Designing a minibinder for the HyCI endopeptidase

The chosen site on hydrogenase 3 maturation endopeptidase HyCI poses a mixed chemical problem. A binder must satisfy the backbone hydrogen-bonding groups of an exposed strand, cover the nonpolar side chains of nearby helices and loops, and accommodate charges of both signs. Every structure here is computed, and every verdict on binding comes from assessing those predicted interfaces, with nothing measured.

Target sequence: MLELLKNRLKGKVLILGVGNPLRGDDGAGPYLIEQLNGKIDAALLDCGEVPENFLGKIVQLRPDTILIIETVHLGASPGAAAIIDVDAFDRTSYSTHHASLRLFMNYLKIEIGAEVFVLGIQPKKTEFGMKISNEVKKTLSILKDILIKYEGMVLTLGL

Starting minibinder, 65 residues: MKSKLEKMMEKGRARIIESDEPDGISIYLEVYPSPDSLPIIFFPPNPNNEWSISREEAEKIVEQY

The predicted pose of the binder on its target:
Amino acid sequence: MLELLKNRLKGKVLILGVGNPLRGDDGAGPYLIEQLNGKIDAALLDCGEVPENFLGKIVQLRPDTILIIETVHLGASPGAAAIIDVDAFDRTSYSTHHASLRLFMNYLKIEIGAEVFVLGIQPKKTEFGMKISNEVKKTLSILKDILIKYEGMVLTLGL
Amino acid sequence: MKSKLEKMMEKGRARIIESDEPDGISIYLEVYPSPDSLPIIFFPPNPNNEWSISREEAEKIVEQY
Repeated sequence: MLELLKNRLKGKVLILGVGNPLRGDDGAGPYLIEQLNGKIDAALLDCGEVPENFLGKIVQLRPDTILIIETVHLGASPGAAAIIDVDAFDRTSYSTHHASLRLFMNYLKIEIGAEVFVLGIQPKKTEFGMKISNEVKKTLSILKDILIKYEGMVLTLGL
Repeated sequence: MKSKLEKMMEKGRARIIESDEPDGISIYLEVYPSPDSLPIIFFPPNPNNEWSISREEAEKIVEQY
């Protein structure tokens, strides 16, 4: 996983957390942003459910790469993860925020020229009032460690 | 009888990929939603090997394609 993300995370990186913290695993994206805060130099945005509200800020940042963290129904076991490009996202994958997120990703790709992709996490439960499941928390912990390790490698190598 | 995963692999619609990582070998699944699409790259957590997809999990994932 680290080598695949390393090959995709180029230039100025922006990480977006998308989801609703009040709805169990749907809070995965925002949760990861909070866990990374103060630990990594990449730009971080907690978008809640409406990443479109941050478009002006994203344009001002001029990122080269945009990584979106959200839950996606992958047909997999809870906590499974996938790297999904915008073209694949549009065809078969369903996010919990599908229609507006697809249009948002395309706009960022075309108008900013950033490389845009989703790291989607298979939810267990997204009902209102539920906590993030143990399966999804484990995946988020692994992703946190990978993203921190990636930044440590870049700083050490002078990249 | 061939599984759906095996049928898809024969047609180039799915691939099992080994990645030589600094901390060991990682195994992941690529699924092409259509012949001319970019693949979706899956890394489900495995309780015994967090860096590798199991055959059972790959079989489960491809049922939706």

Each step mutates the best design so far and is compared with it. Mutations always refer to the binder.

Problem 1. Does S34T/E57R bring about stronger predicted binding than the starting design has?

Solution. No, predicted binding weakens greatly. Originally, loop residue Ser34 hydrogen-bonds to target Arg91, while Glu57 in the second helix rests against target Ala76 and hydrogen-bonds to the backbone and side chain of target Ser77. The variant has no reliable placement. Arginine may be unable to replace glutamate as a hydrogen-bond acceptor, but its effect is not isolated.

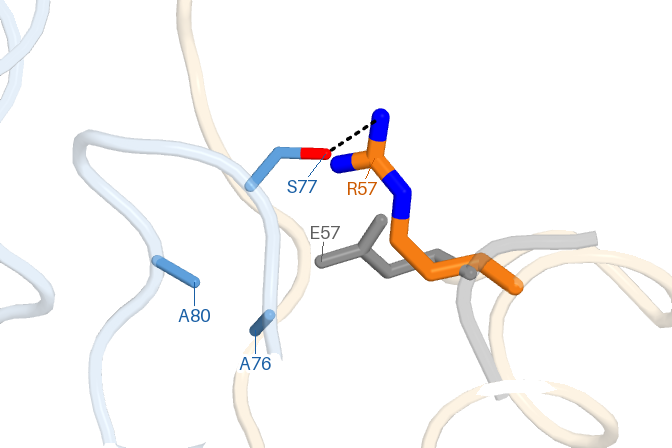
E57R near target Ala76, Ser77 and Ala80, with the old side chain gray, the new one orange and target residues blue. Here and below, any dashes link polar atoms that lie close in one sampled model; a bond that most other predictions lack is treated as absent in the text.

Problem 2. Is this binder improved by F42Y/E57K?

Solution. It appears not; modelled binding worsens. Phe42, on the third strand, lies against target Leu74 and Ala82, where an added hydroxyl may be unwelcome. Glu57 again gives way to a positive side chain. Either mutation could be responsible, and the new contacts are too uncertain to read.

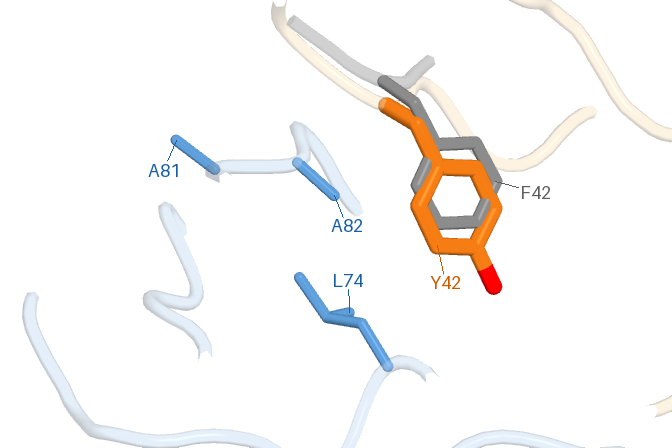
F42Y, overlaid on the earlier complex, with target Leu74, Ala81 and Ala82.

Problem 3. Is the D36E/F43R/Q64M variant predicted to strengthen or weaken binding?

Solution. It is predicted to weaken it sharply, and no dependable complex emerges. Phe43 on the third strand normally nestles among target Met1, Leu4 and Ile83, so arginine probably puts a charge in oily surroundings. The other mutations may disturb the salt bridge from Asp36 to target Arg91 and the hydrogen bond from Gln64 to the backbone of target Leu74.

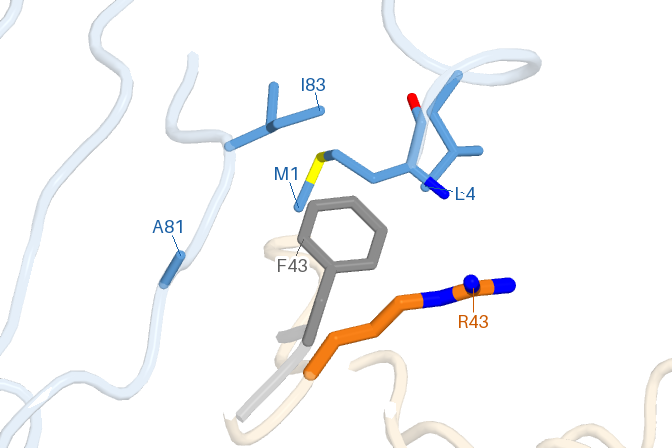
F43R with target Met1, Leu4, Ala81 and Ile83.

Problem 4. Does P33L/L38R/P44L bring about stronger computed binding?

Solution. Yes, stronger binding is predicted, and these loop mutations carry forward. Leu38 merely leans on target Asp85, whereas Arg38 forms salt bridges with target Asp85 and Glu115, plausibly outweighing repulsion from target Arg8. Position 33 moves from target Thr92 to Ala88, and Leu44 firms up a faint contact with target Ala80. No single mutation can claim the gain.

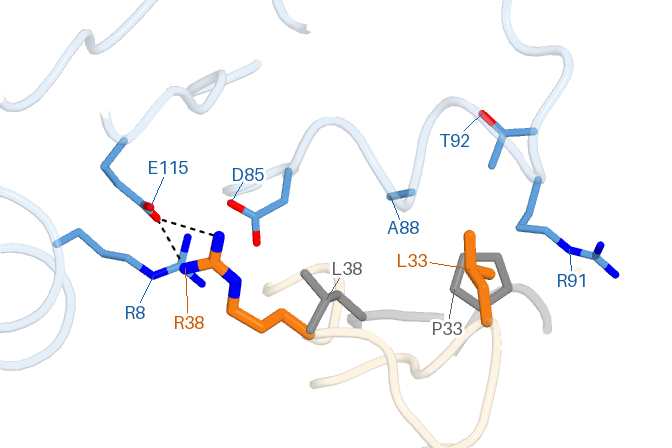
L38R and P33L with target Arg8, Asp85, Ala88, Arg91, Thr92 and Glu115.

Problem 5. Is the binder improved by P39A/I41R?

Solution. It appears not; predicted binding falls. Like Ile41, Arg41 touches target Leu4 and pairs its backbone with target Ile83, while loop position 39 still only grazes that isoleucine. Binder Pro45 trades target Ile142 for Gly79. These contacts explain little, though branched, nonpolar isoleucine may suit the third strand better.

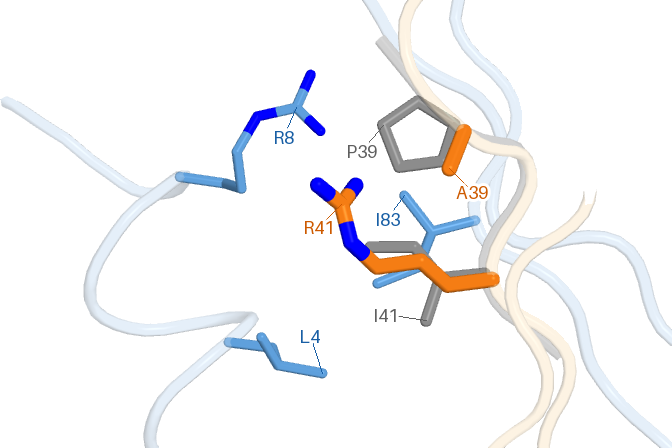
I41R and P39A with target Leu4, Arg8 and Ile83.

Problem 6. Is R38V/I61M predicted to strengthen or weaken binding?

Solution. It is predicted to weaken it. Val38 hardly reaches target Asp85 and cannot form arginine's salt bridges. In the second helix, Met61 meets target Ala76 just as isoleucine does, so lost charge pairing seems the likelier cause.

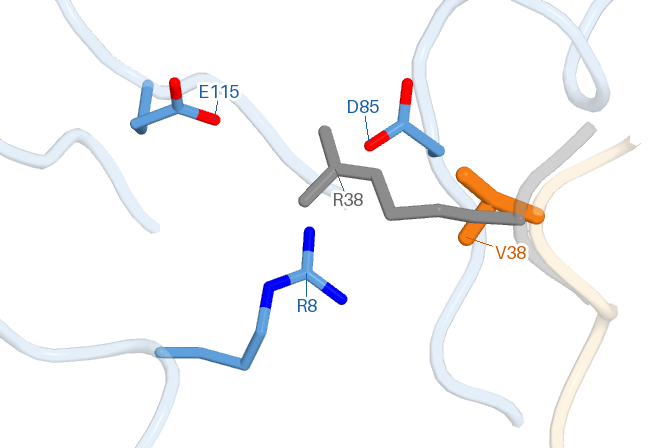
R38V with target Arg8, Asp85 and Glu115.

Problem 7. Does I40L/L44A give stronger predicted binding than the best design so far?

Solution. No; predicted binding roughly matches it, and the mutations are not kept. Leu40 on the third strand retains contact with target Ala88 and adds Ile84. Ala44 draws back from target Ala80, and binder Pro45 loses target Thr139 and Ile142. The gains and losses may cancel.

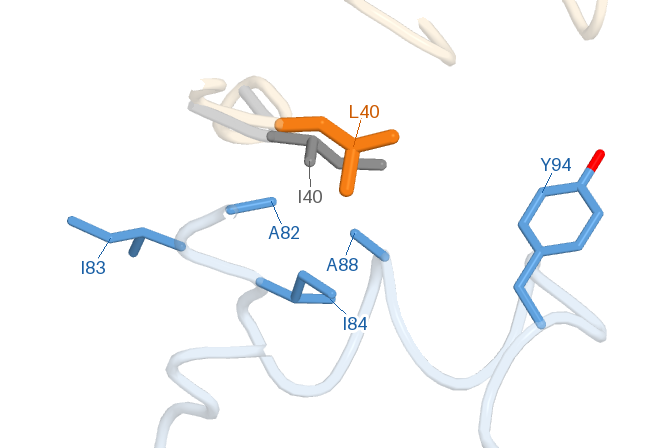
I40L with target Ala82, Ile83, Ile84, Ala88 and Tyr94.

Problem 8. Is the binder improved by N49G/Y65F?

Solution. It appears so; computed binding strengthens, and both mutations stay. The contacts do not readily explain why. Terminal Tyr65 packs against and hydrogen-bonds to target Tyr94, which Phe65 only brushes, although binder Phe42 now meets that ring. Gly49 skims target Ile142 where asparagine has no lasting contact, and might let its loop bend more easily.

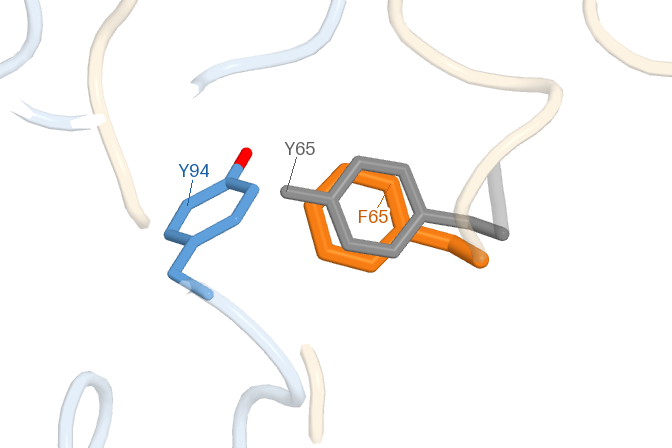
Y65F with target Tyr94.

Problem 9. Is E30F/P47E predicted to strengthen or weaken binding?

Solution. It is predicted to strengthen it, and becomes the best design so far. Pro47 scarcely meets target Lys138, whereas Glu47 makes a backbone hydrogen bond with it and brings a complementary charge to the loop. Phe30 on the second strand lightly touches target Leu4, where glutamate has no steady partner. Indirect effects may also help: binder Pro39 gains a backbone hydrogen bond to target Arg8, Phe43 reaches target Leu119, and Phe65 settles against target Tyr94.

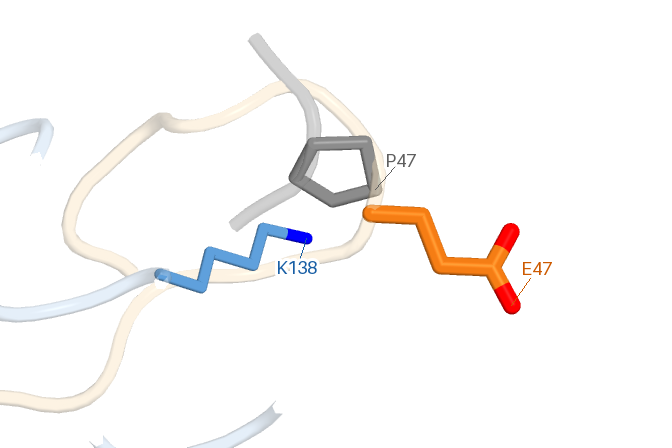
P47E with target Lys138.

Problem 10. Does L33D/F65L bring about stronger modelled binding?

Solution. No, modelled binding is far weaker. Asp33 gains a salt bridge with target Arg91 but gives up leucine's backbone hydrogen bond to it and its packing against target Ala88 and Arg91. Leu65 touches target Thr92 and Tyr94, yet binder Phe42 loses that tyrosine and Phe43 loses target Leu119. The new charge pair apparently cannot repay these losses.

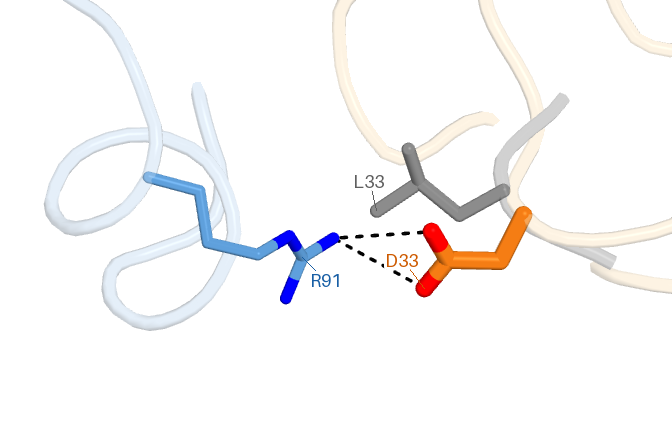
L33D with target Arg91, the old and new binders superimposed.

Problem 11. Is the binder improved by I41G/F42K?

Solution. It appears not; predicted binding worsens severely, leaving no trustworthy arrangement. Glycine removes the side chain that covers target Leu4 and probably loosens the strand paired with target Ile83. Lysine puts a charge where a ring lies against target Ala82 and Tyr94.

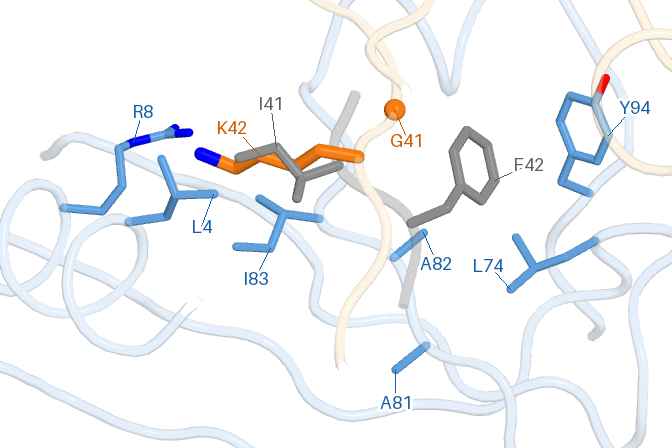
F42K and I41G with target residues including Leu4, Ala82, Ile83 and Tyr94.

Problem 12. Is F42W/W51F predicted to strengthen or weaken binding?

Solution. It is predicted to weaken it greatly, and the binder shifts. Trp42 takes on Ile41's role beside target Leu4 and Ile83, while Ile40 pairs with the backbone of target Asp85, suggesting that the strand slips out of register. In the loop, Phe51 keeps tryptophan's contacts with target Thr139, Ile142 and Leu143 but loses Met1 and Ile146. Binder Glu21 and Tyr28 also lose their hydrogen bonds to target Met1.

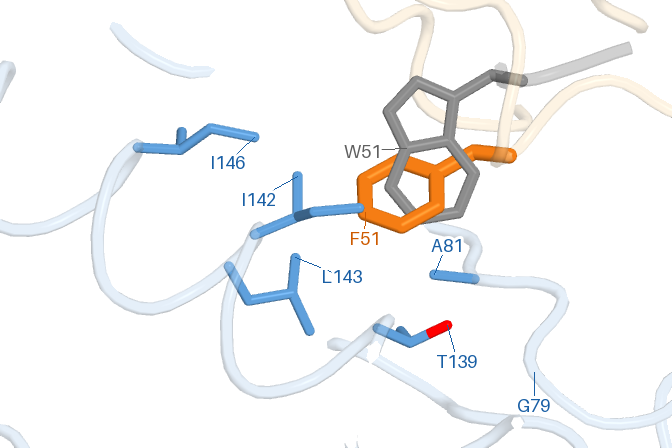
W51F with target Ala81, Thr139, Ile142, Leu143 and Ile146, the old and new binders superimposed.

Problem 13. Does L44A/W51I bring about stronger predicted binding?

Solution. Yes, stronger binding is expected, and both mutations carry forward. Ile51 keeps only target Met1 and Ile142 from tryptophan's broad footprint, and Ala44 keeps target Ala80 while leaving Gly79. Binder Phe43 now reaches target Leu143, and Asp23 forms a salt bridge with target Lys149. Smaller side chains may let others seat better, although L44A brings no gain alongside I40L in step 7.

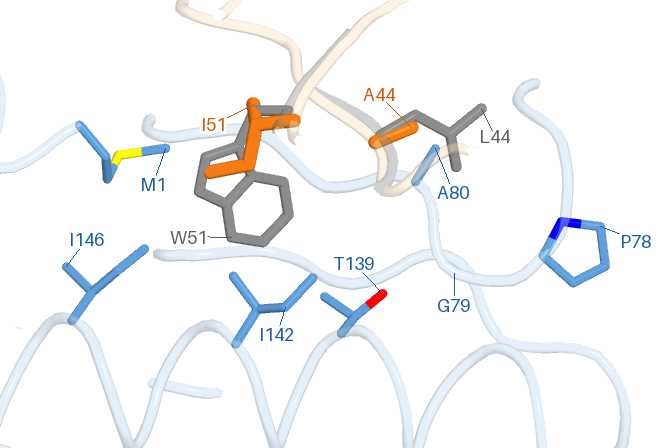
W51I and L44A with target residues including Met1, Gly79, Ala80 and Ile142.

Problem 14. Is the binder improved by I17V/N48D/E63Q?

Solution. It appears not; predicted binding hardly changes, and the variant is set aside. Position 17 on the first strand and position 63 in the second helix lack steady target contacts before and after. Loop residue Asp48 only grazes target Lys138, probably too lightly for its charge to matter.

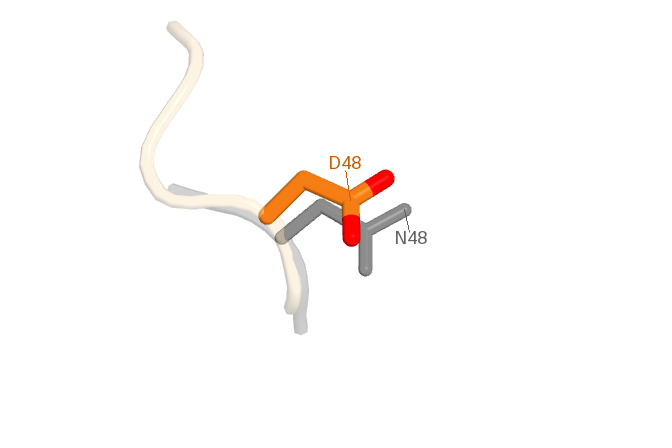
N48D, with no target residue near enough to be drawn.

Problem 15. Is S26A/I51L predicted to strengthen or weaken binding?

Solution. Neither; predicted binding stays about the same, so the best design so far stands. Leu51 adds contacts with target Leu143 and Ile146, and Ala26 on the second strand brushes target Met1. However, binder Phe43 loses target Leu143 and Phe42 loses target Tyr94, suggesting that packing is mostly redistributed.

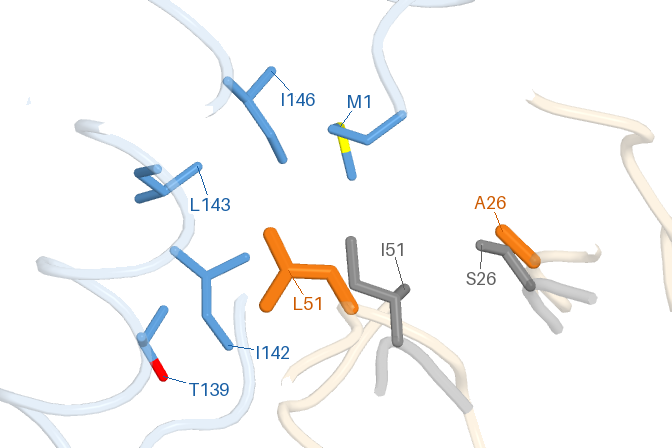
I51L and S26A with target Met1, Thr139, Ile142, Leu143 and Ile146.

Problem 16. Does I61D/F65Y bring about stronger computed binding?

Solution. No, computed binding drops steeply, and the binder's position becomes uncertain. Aspartate puts a charge where Ile61 covers target Ala76, whose methyl group offers no compensation. Tyr65 restores a hydroxyl to the ring beside target Tyr94. Either could contribute.

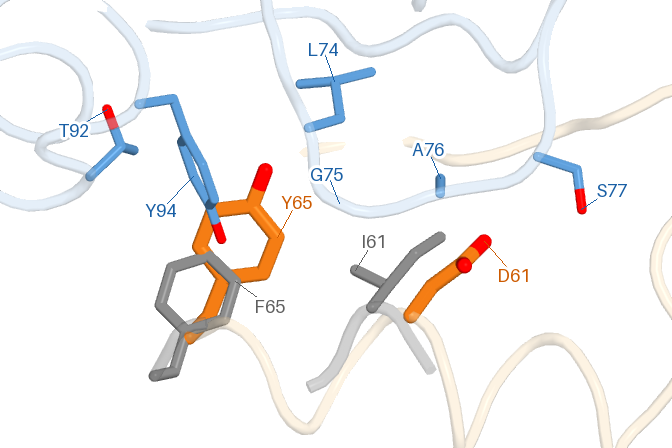
I61D and F65Y with target residues including Ala76, Thr92 and Tyr94.

Problem 17. Is the binder improved by P39A/F65Y?

Solution. It appears not; predicted binding is much worse, with no credible placement. Alanine could in principle keep Pro39's backbone hydrogen bond to target Arg8, but may loosen the loop. F65Y recurs from step 16, casting suspicion on the hydroxyl near target Tyr94. Yet earlier designs accommodate Tyr65, so any penalty probably depends on the surrounding sequence.

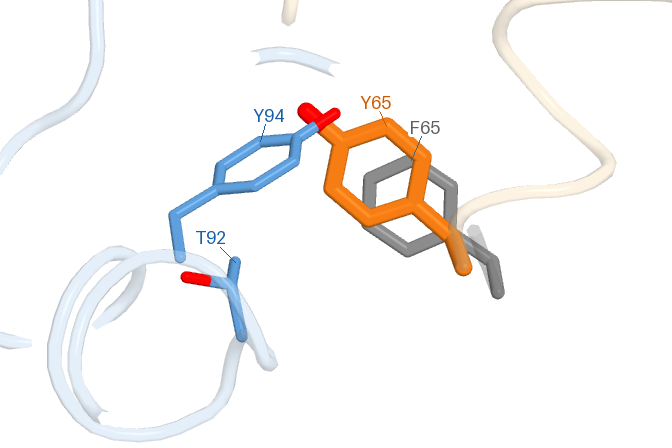
F65Y, overlaid on the earlier complex, with target Thr92 and Tyr94.

The best design overall comes from step 13. It carries E30F/P33L/L38R/P44A/P47E/N49G/W51I/Y65F, has a confidently modelled interface, and is predicted to bind far better than the starting design.

Final sequence: MKSKLEKMMEKGRARIIESDEPDGISIYLFVYLSPDSRPIIFFAPNENGEISISREEAEKIVEQF

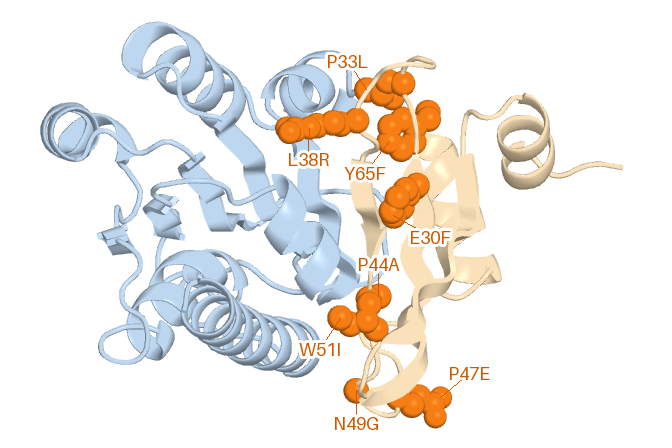
The final complex, with the target pale blue, the binder pale orange and side chains that differ from the start as orange spheres.

For this target, the predictions favor a nonpolar binder strand at positions 40 to 43, with Ile41 and Phe43 pairing with the backbones of target Ile83 and Ala81. Phe43 sits among target Met1, Ile83, Leu119 and Leu143, while Phe42 and Phe65 share target Tyr94. Aliphatic side chains suit the flanks: Leu33 by target Ala88, isoleucine or leucine at 51 by target Met1 and Ile142, and Ile61 by target Ala76.

Around that core, the predictions favor polar groups with matching partners: Arg38 with target Glu115, Asp23 with target Lys149, Glu57 with target Ser77, and the loop around Glu47 with target Lys138. They disfavor variants that put charges at 33, 41 to 43 or 61, reverse the charge at 57, remove it at 38, enlarge Phe42, replace Pro39 or replace Phe65 once it is established. Because every step combines mutations, each of these preferences remains an inference.